Redesigning a minibinder for a Mucilaginibacter lipocalin-like protein

The target is a lipocalin-like domain-containing protein from Mucilaginibacter.

Target sequence: MLTLRKFAFLICPLGLLGASAVNSLEGTYEYAGGIYNNKAEAASKEYKLQRRYNDAEYEATFIEPGQDTIVYEQGKYALPNDSTCLEIQTYSREPSKTLNKTMFYKYRISHDTLTFRGTLPNGTTVQEYWKKVSR

Starting binder: EFDAEFLKAATSEVARFFRRAFEVLRDALTRGDRPPTRRGLQRLFRSLRREVRVYKASPRGELTPEEERSVEALERLLRALARRYGITI

A model of the two together, with the target as the first chain:
């Protein structure tokens, strides 16, 4: 853990990478479903999942009506180009196989929808749809 | 009894994550000399059910099929315990 933080310090230029990338994901997005190993999955009807992005970090939340929000994941991100999102998960409420690992996703924003595509360490292909709900 | 039901429902990583929370629930349910209020038990059941739901909520599918079945069995156990003790959740 501490060793990865030393390497994360060496990756400190991620903020500088943000300077080389004009766009950011800033905003709040709500999970709208996805495709996992070519199988479509709908978003839950019992709870909502949101991701909030600032200029360098993200926070994932679990939301049920009438309940306090639960943060289940946090991390850092950078957009080295117009279609690539680097993501490092730095916190997970539950056990996580991607904690402190740099993940490469392709991303696209079309109208109000942020789409991520990638392959998880276990080989699962993912394509996720996140709809923007606030600025 | 509760321990056996928990260990039957939860496996390895799921068991490690939820063990303490179920011990708190077990103690609350079996406390004979000064039982918790019904409202207090209801909040405890709902809180634990919420934790179980959050555990499987991430859309990026980190759970194995066995872990998914274990989490679902734990949800069923919570519902059965709530019914056994007359708690609406």
């Amino acid at each position: 853990m501490l060793t990865l933080r030393k390497f994360a310090f060496l990756i400190c230029p991620l903020g500088l990478l943000g300077a080389s990338a004009v766009n950011s994901l800033e905003g709040t997005y709500e999970y709208a479903g996805g495709i996992y190993n070519n199988k479509a999955e709908a978003a839950s009807k019992e709870y909502k999942l949101q991701r909030r992005y600032n200029d360098a970090e993200y926070e994932a939340t679990f939301i049920e009506p009438g309940q306090d929000t639960i943060v289940y994941e946090q991390g850092k991100y950078a957009l080295p180009n117009d279609s690539t999102c680097l993501e490092i998960q730095t916190y997970s409420r539950e056990p996580s196989k991607t904690l402190n690992k740099t993940m490469f996703y392709k991303y696209r924003i079309s109208h109000d929808t942020l789409t991520f595509r990638g392959t998880l360490p276990n080989g699962t292909t993912v394509q996720e749809y996140w709809k923007k709900v606030s600025r | 009894e509760f321990d056996a039901e928990f260990l039957k429902a939860a496996t390895s990583e799921v068991a490690r994550f939820f063990r303490r929370a179920f011990e708190v629930l077990r103690d609350a349910l079996t406390r004979g000399d000064r039982p918790p209020t019904r409202r207090g038990l209801q909040r405890l059941f709902r809180s634990l059910r919420r934790e179980v739901r959050v555990y499987k909520a991430s859309p990026r599918g980190e759970l194995t099929p066995e872990e998914e079945r274990s989490v679902e069995a734990l949800e069923r156990l919570l519902r059965a315990l709530a019914r056994r003790y007359g708690i609406t959740i």

All structures and binding effects described here are computed rather than measured.

The first variant changes the binder from R to Q at position 50, E to D at 51, V to I at 54 and R to W at 60. In terms of predicted binding, it is a step backward from the starting design. Q50, in the second helix, keeps only a hydrogen bond where arginine had a salt bridge to the target's E64. W60, in the following loop, gives up salt bridges to the target's E87 and E128. I54 reaches more of the target, but the lost charge pairs may outweigh that.

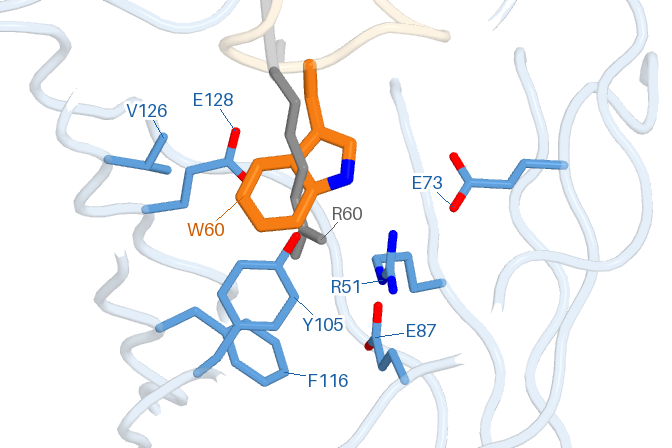
R to W at binder position 60 near target E87, Y105 and E128, with the old side chain gray, the new one orange and target residues blue. The close-ups each come from a single predicted structure, whose polar contacts are dashed; the description keeps to bonds found in a majority of the models.

Changing E to L at position 51, R to N at 53, V to L at 54 and E to Q at 62 makes for a worse predicted binder. Q62 adds hydrogen bonds to the target's S96 and T98. However, position 51 loses its salt bridge to target R93, and position 53 loses those to target E46 and E64. No single edit can be blamed.

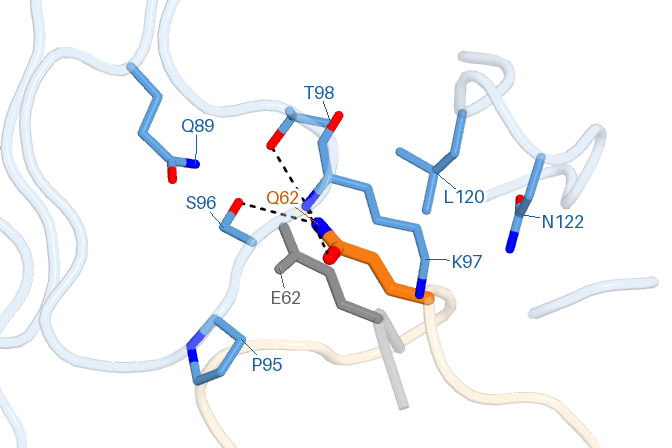
E to Q at binder position 62, with target S96, K97 and T98.

The next variant has E to Y at position 13, E to D at 51, A to L at 57 and P to Y at 59. According to the prediction, it binds about as well as the starting design, which stays in place. The binder shifts, bringing L57 against the target's L49, F62 and Y72, and Y59 against its E94 and P95. Positions 13 and 51 lose steady contact, so gains and losses may cancel.

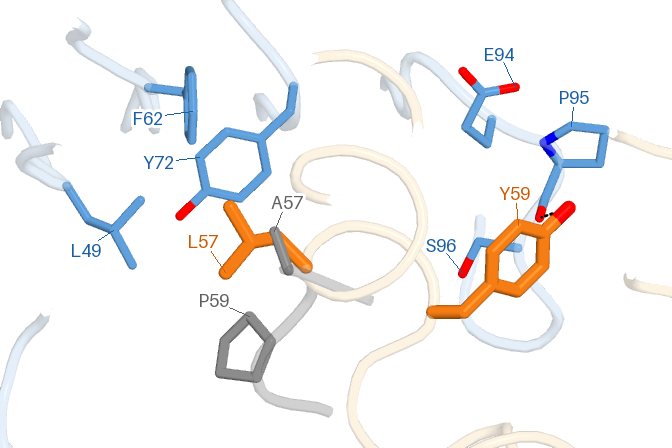
P to Y at binder position 59 and A to L at 57 near target F62, Y72 and P95, with the old binder laid onto the new pose.

Combining F to Y at position 17, R to Q at 50, E to A at 51 and V to M at 54 produces looser modelled binding. Y17, in the first helix, gains a hydrogen bond to the target's E94, and M54 extends to its R93 and E94. Yet the neutral residues at 50 and 51 cannot form the original salt bridges, a possible cost.

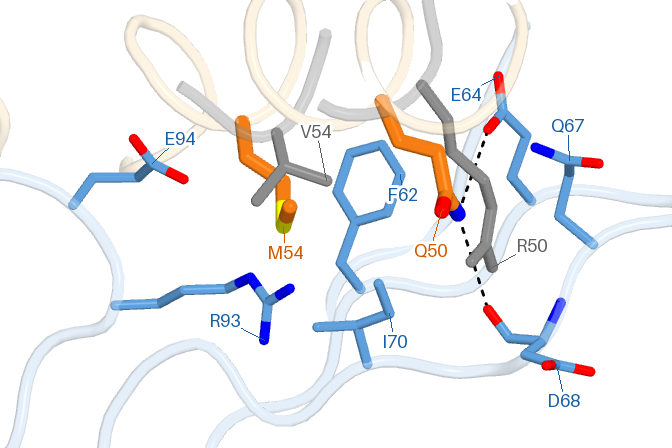
R to Q at binder position 50 and V to M at 54, with target F62, E64 and I70.

A variant with R to K at position 50, R to F at 53, V to A at 54 and Y to F at 55 is expected to leave the binder far less able to bind. It cannot be placed reliably on the target, so there are no new contacts to read. All four original residues touched the target from the second helix.

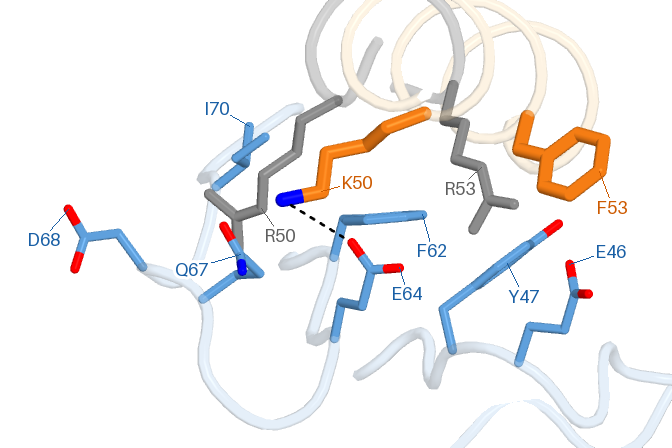
R to K at binder position 50 and R to F at 53, with target E46, F62 and E64.

E to I at position 13, applied alone, yields a looser binder in the prediction. The glutamate rested against the target's P95, while isoleucine makes no lasting contact. The binder's F17 and Y55 also leave P95, suggesting a weaker hold on that loop.

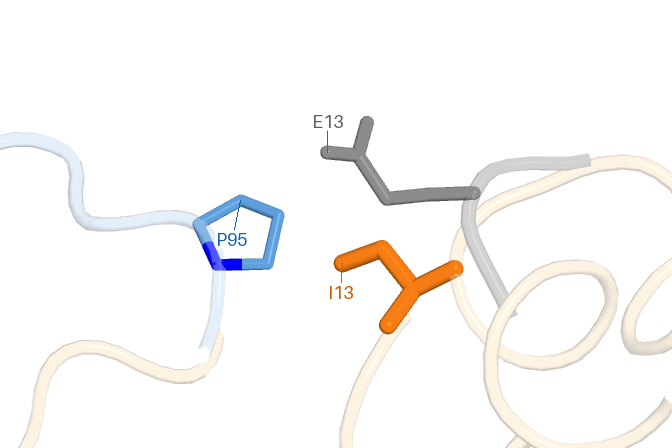
E to I at binder position 13, with target P95.

In terms of computed binding, E to W at position 51 is a large step backward. A salt bridge to the target's R93 gives way to a hydrogen bond with its E94. A bulky ring may sit poorly beside these charged residues.

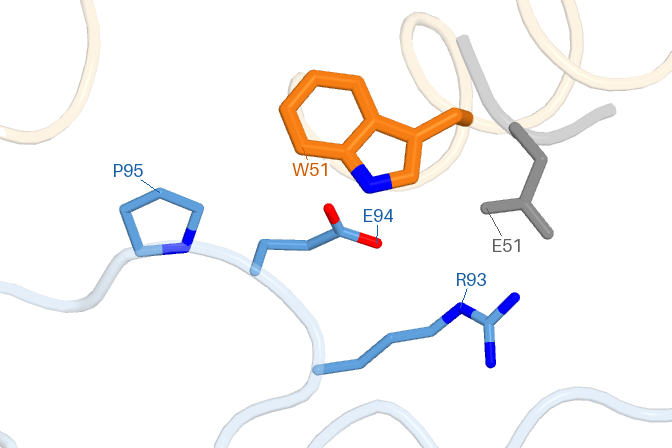
E to W at binder position 51, with target R93, E94 and P95.

A to I at position 57 makes for a better predicted binder, and this variant becomes the best design so far. From near the end of the second helix, alanine touched the target's Y47 and F62. Isoleucine keeps those and also reaches L49 and Y72. The larger hydrophobic side chain probably fills this largely aromatic patch more completely, and the gain comes even though the binder's R50 loses its salt bridge.

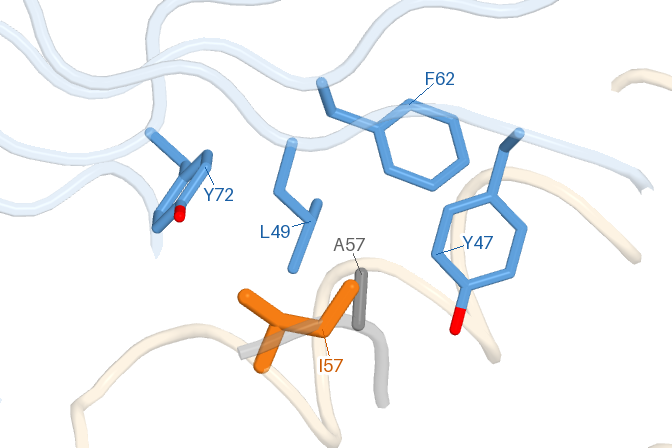
A to I at binder position 57, with target Y47, L49, F62 and Y72.

With F to L at position 17, R to K at 53, Y to D at 55 and L to Y at 63, the binder is predicted to bind far worse than the best design so far. D55 puts a negative charge beside the target's E94, where tyrosine used to lie, and probably repels it. K53 keeps the salt bridge to target E64 but loses the one to E46. The pose also shifts, and backbone hydrogen bonds to target N122 disappear.

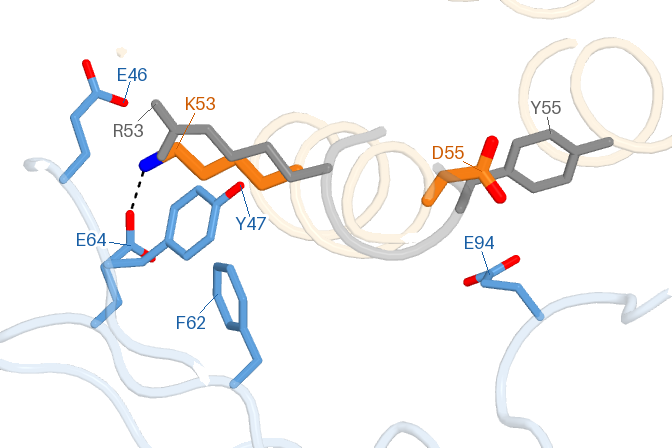
R to K at binder position 53 and Y to D at 55, with target E46, E64 and E94.

E to R at position 51 produces much looser modelled binding than the best design so far. The salt bridge switches from the target's R93 to its E94, which looks like a fair exchange. The binder's S58 also loses its hold on target Y72, but the contacts do not clearly explain so large a drop.

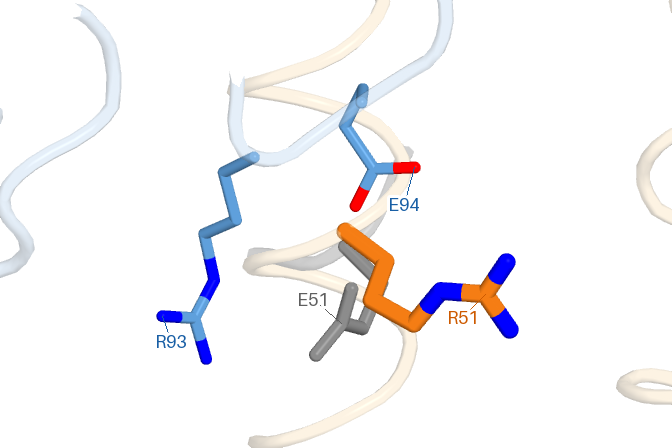
E to R at binder position 51, with target R93 and E94.

Changing R to K at position 50, Y to H at 55, S to F at 58 and R to H at 79 is expected to leave the binder much less able to bind. K50 no longer touches the target's F62 or E64, and F58 cannot make serine's hydrogen bonds to its Y72 and S92. H79, in the third helix, drops a salt bridge to target E46. H55's new hydrogen bond to target E94 apparently does not compensate.

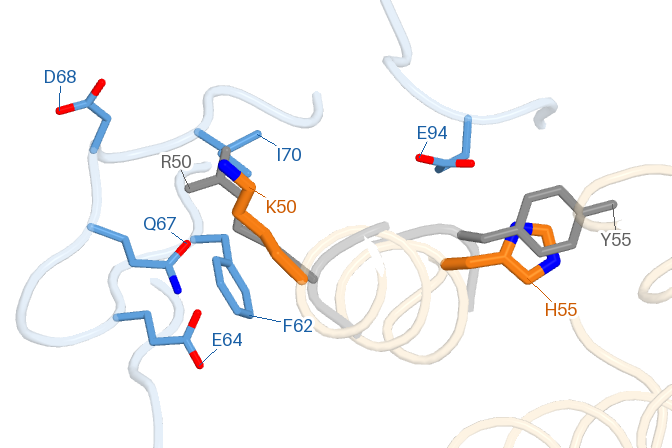
R to K at binder position 50 and Y to H at 55, with target E64, I70 and E94.

Together, E to R at position 51, R to N at 53, P to L at 59 and R to I at 60 yield a tighter predicted binder, and all four carry forward. I60 lies against the target's Y36, giving up a salt bridge to E128 but also removing a positive charge near the target's own R51. The binder's G61 gains a backbone hydrogen bond to target T124, and its R50 regains the salt bridge to target E64.

N53 stays against the target's Y47 and F62 without arginine's salt bridges, and L59 keeps proline's partners. The binder's R51, so unfavorable as a lone edit, makes no steady contact here. A better-seated loop could explain the gain, though no edit can be credited separately.

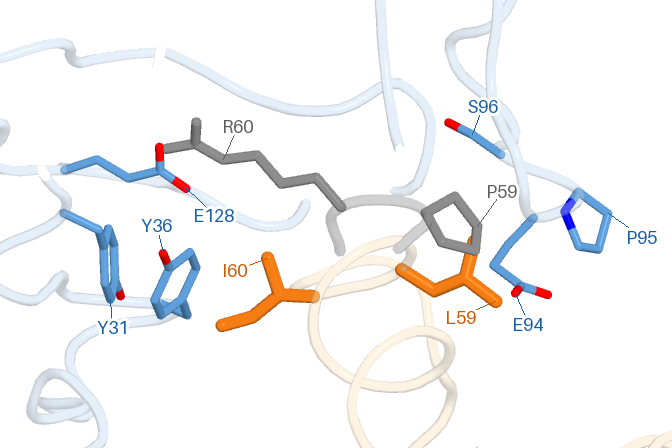
R to I at binder position 60 and P to L at 59 near target Y36, P95 and E128, with the old binder laid onto the new pose.

In terms of predicted binding, S to H at position 58 is a step back from the best design so far. Serine touched only the target's E94, whereas histidine hydrogen-bonds to its Q89 and S92 and to the backbone of Y72 and E94. The contacts do not explain the loss, although burying polar groups can cost more than their hydrogen bonds repay.

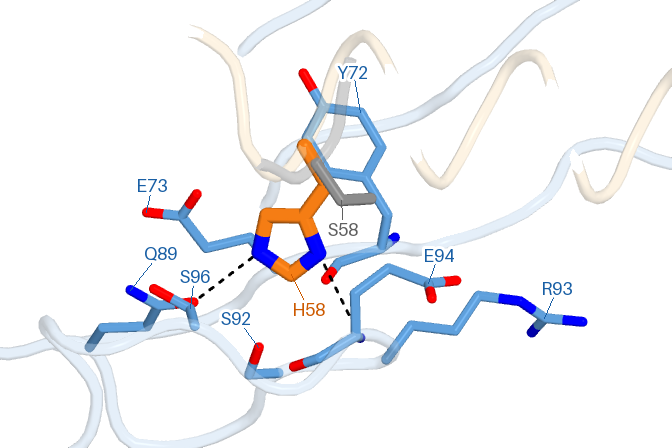
S to H at binder position 58, with target Y72, Q89, S92 and E94.

Y to L at position 55 makes for a better modelled binder and becomes the best design so far. Tyrosine touched the target's E94, while leucine meets both E94 and P95. The binder's E13 and F17 also settle against P95, although its L59 leaves that residue. A compact hydrophobic side chain may suit the proline ring and let the first helix come closer.

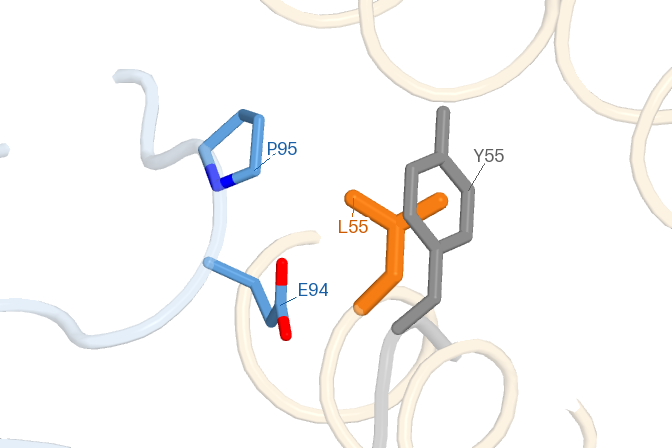
Y to L at binder position 55, with target E94 and P95.

The next variant has V to I at position 14, V to I at 54, I to S at 60 and G to T at 61. According to the prediction, it binds far worse than the best design so far. Neither new isoleucine finds a new partner. S60 loses contact with the target's Y36, and although T61 picks that up, it lacks glycine's backbone hydrogen bond to target T124. The binder's R50 also loses contacts, so the damage may extend beyond the loop.

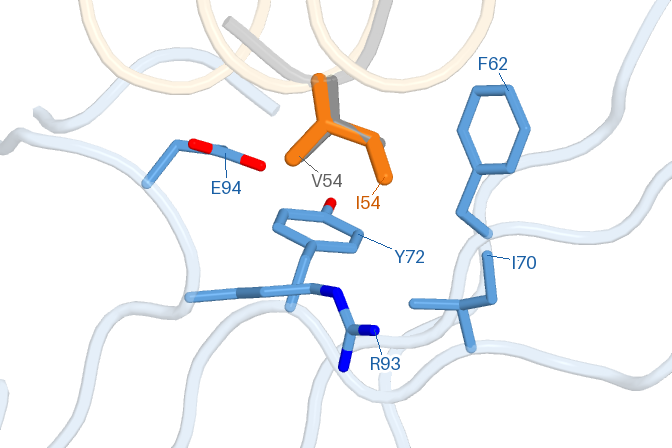
V to I at binder position 54, with target F62, I70, Y72 and E94.

S to H at position 58, now in a binder carrying L55, produces roughly equivalent predicted binding and is not kept. Serine only grazes the target here, while histidine lies against its Y72, S92, E94 and S96. Once again, the added contact brings no computed gain.

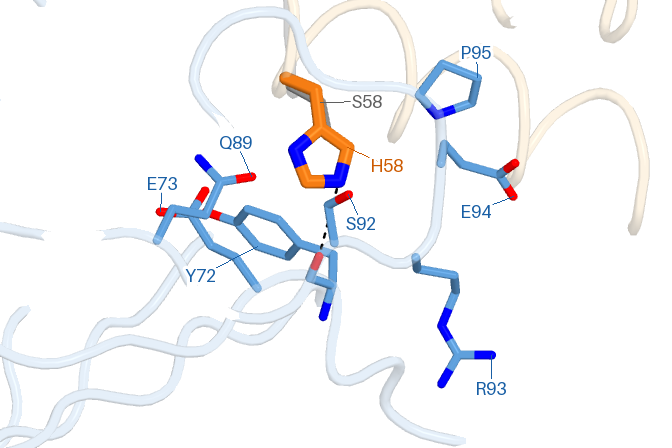
S to H at binder position 58, with target Y72, S92 and E94.

E to D at position 13 is expected to leave the binder about as able to bind, and it is not carried forward. Aspartate keeps both the charge and the contact with the target's P95, so the shorter side chain seems sufficient.

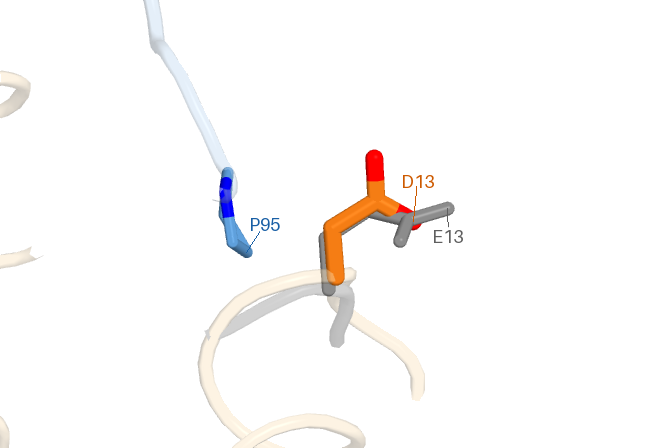
E to D at binder position 13, with target P95.

E to Q at position 62 yields a binder predicted to match the best design so far, and it too is set aside. Both residues touch the target's K97 and L120 and hydrogen-bond to K97 through their own backbone, which suggests the charge matters little.

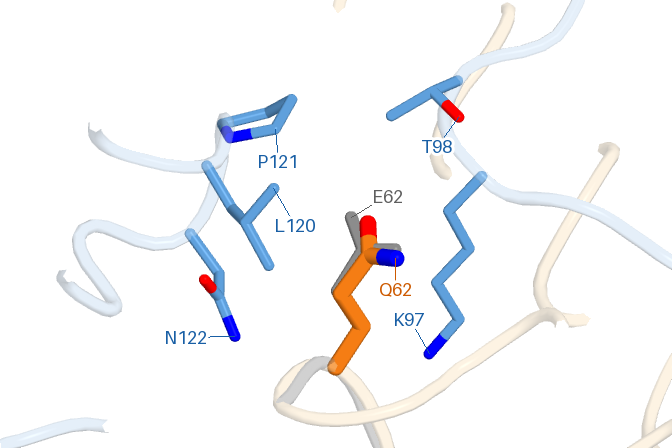
E to Q at binder position 62, with target K97 and L120.

The best design overall carries E to R at position 51, R to N at 53, Y to L at 55, A to I at 57, P to L at 59 and R to I at 60. It is predicted to bind far better than the starting design, with a confidently modelled interface.

Final binder: EFDAEFLKAATSEVARFFRRAFEVLRDALTRGDRPPTRRGLQRLFRSLRRRVNVLKISLIGELTPEEERSVEALERLLRALARRYGITI

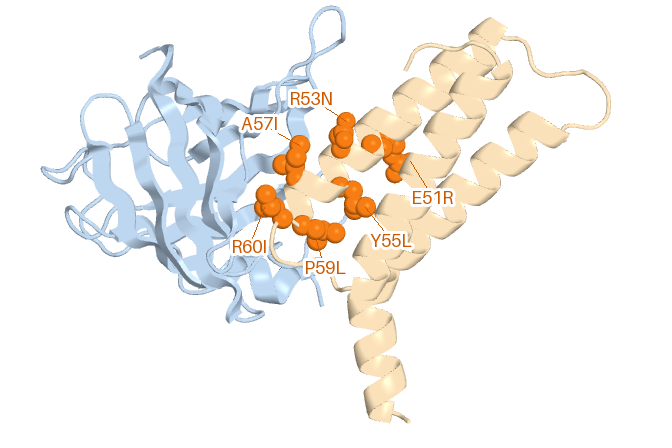
The whole final complex, with the target pale blue, the binder pale orange and side chains that differ from the start as orange spheres.

The predictions favor a binder whose second helix lays mid-sized hydrophobic side chains on two parts of this target. Isoleucine at 57 covers the target's Y47, L49, F62 and Y72, and leucine at 55 meets its E94 and P95, alongside F17 and an acidic residue at 13. These two choices have the clearest support, because each improves predicted binding alone. Valine at 54 and arginine at 50, which pairs with target E64, look worth keeping, though they are only replaced in groups of edits. In the binder's loop, the favored arrangement has isoleucine at 60 against target Y36 and glycine at 61 bonding through its backbone to target N122 and T124.

The predictions argue against isoleucine at 13, tryptophan at 51 and, less directly, a negative charge at 55. Histidine at 58 offers no advantage. Arginine at 51 pairs with target E94 in the final design, but it is favored only together with the edits at 53, 59 and 60.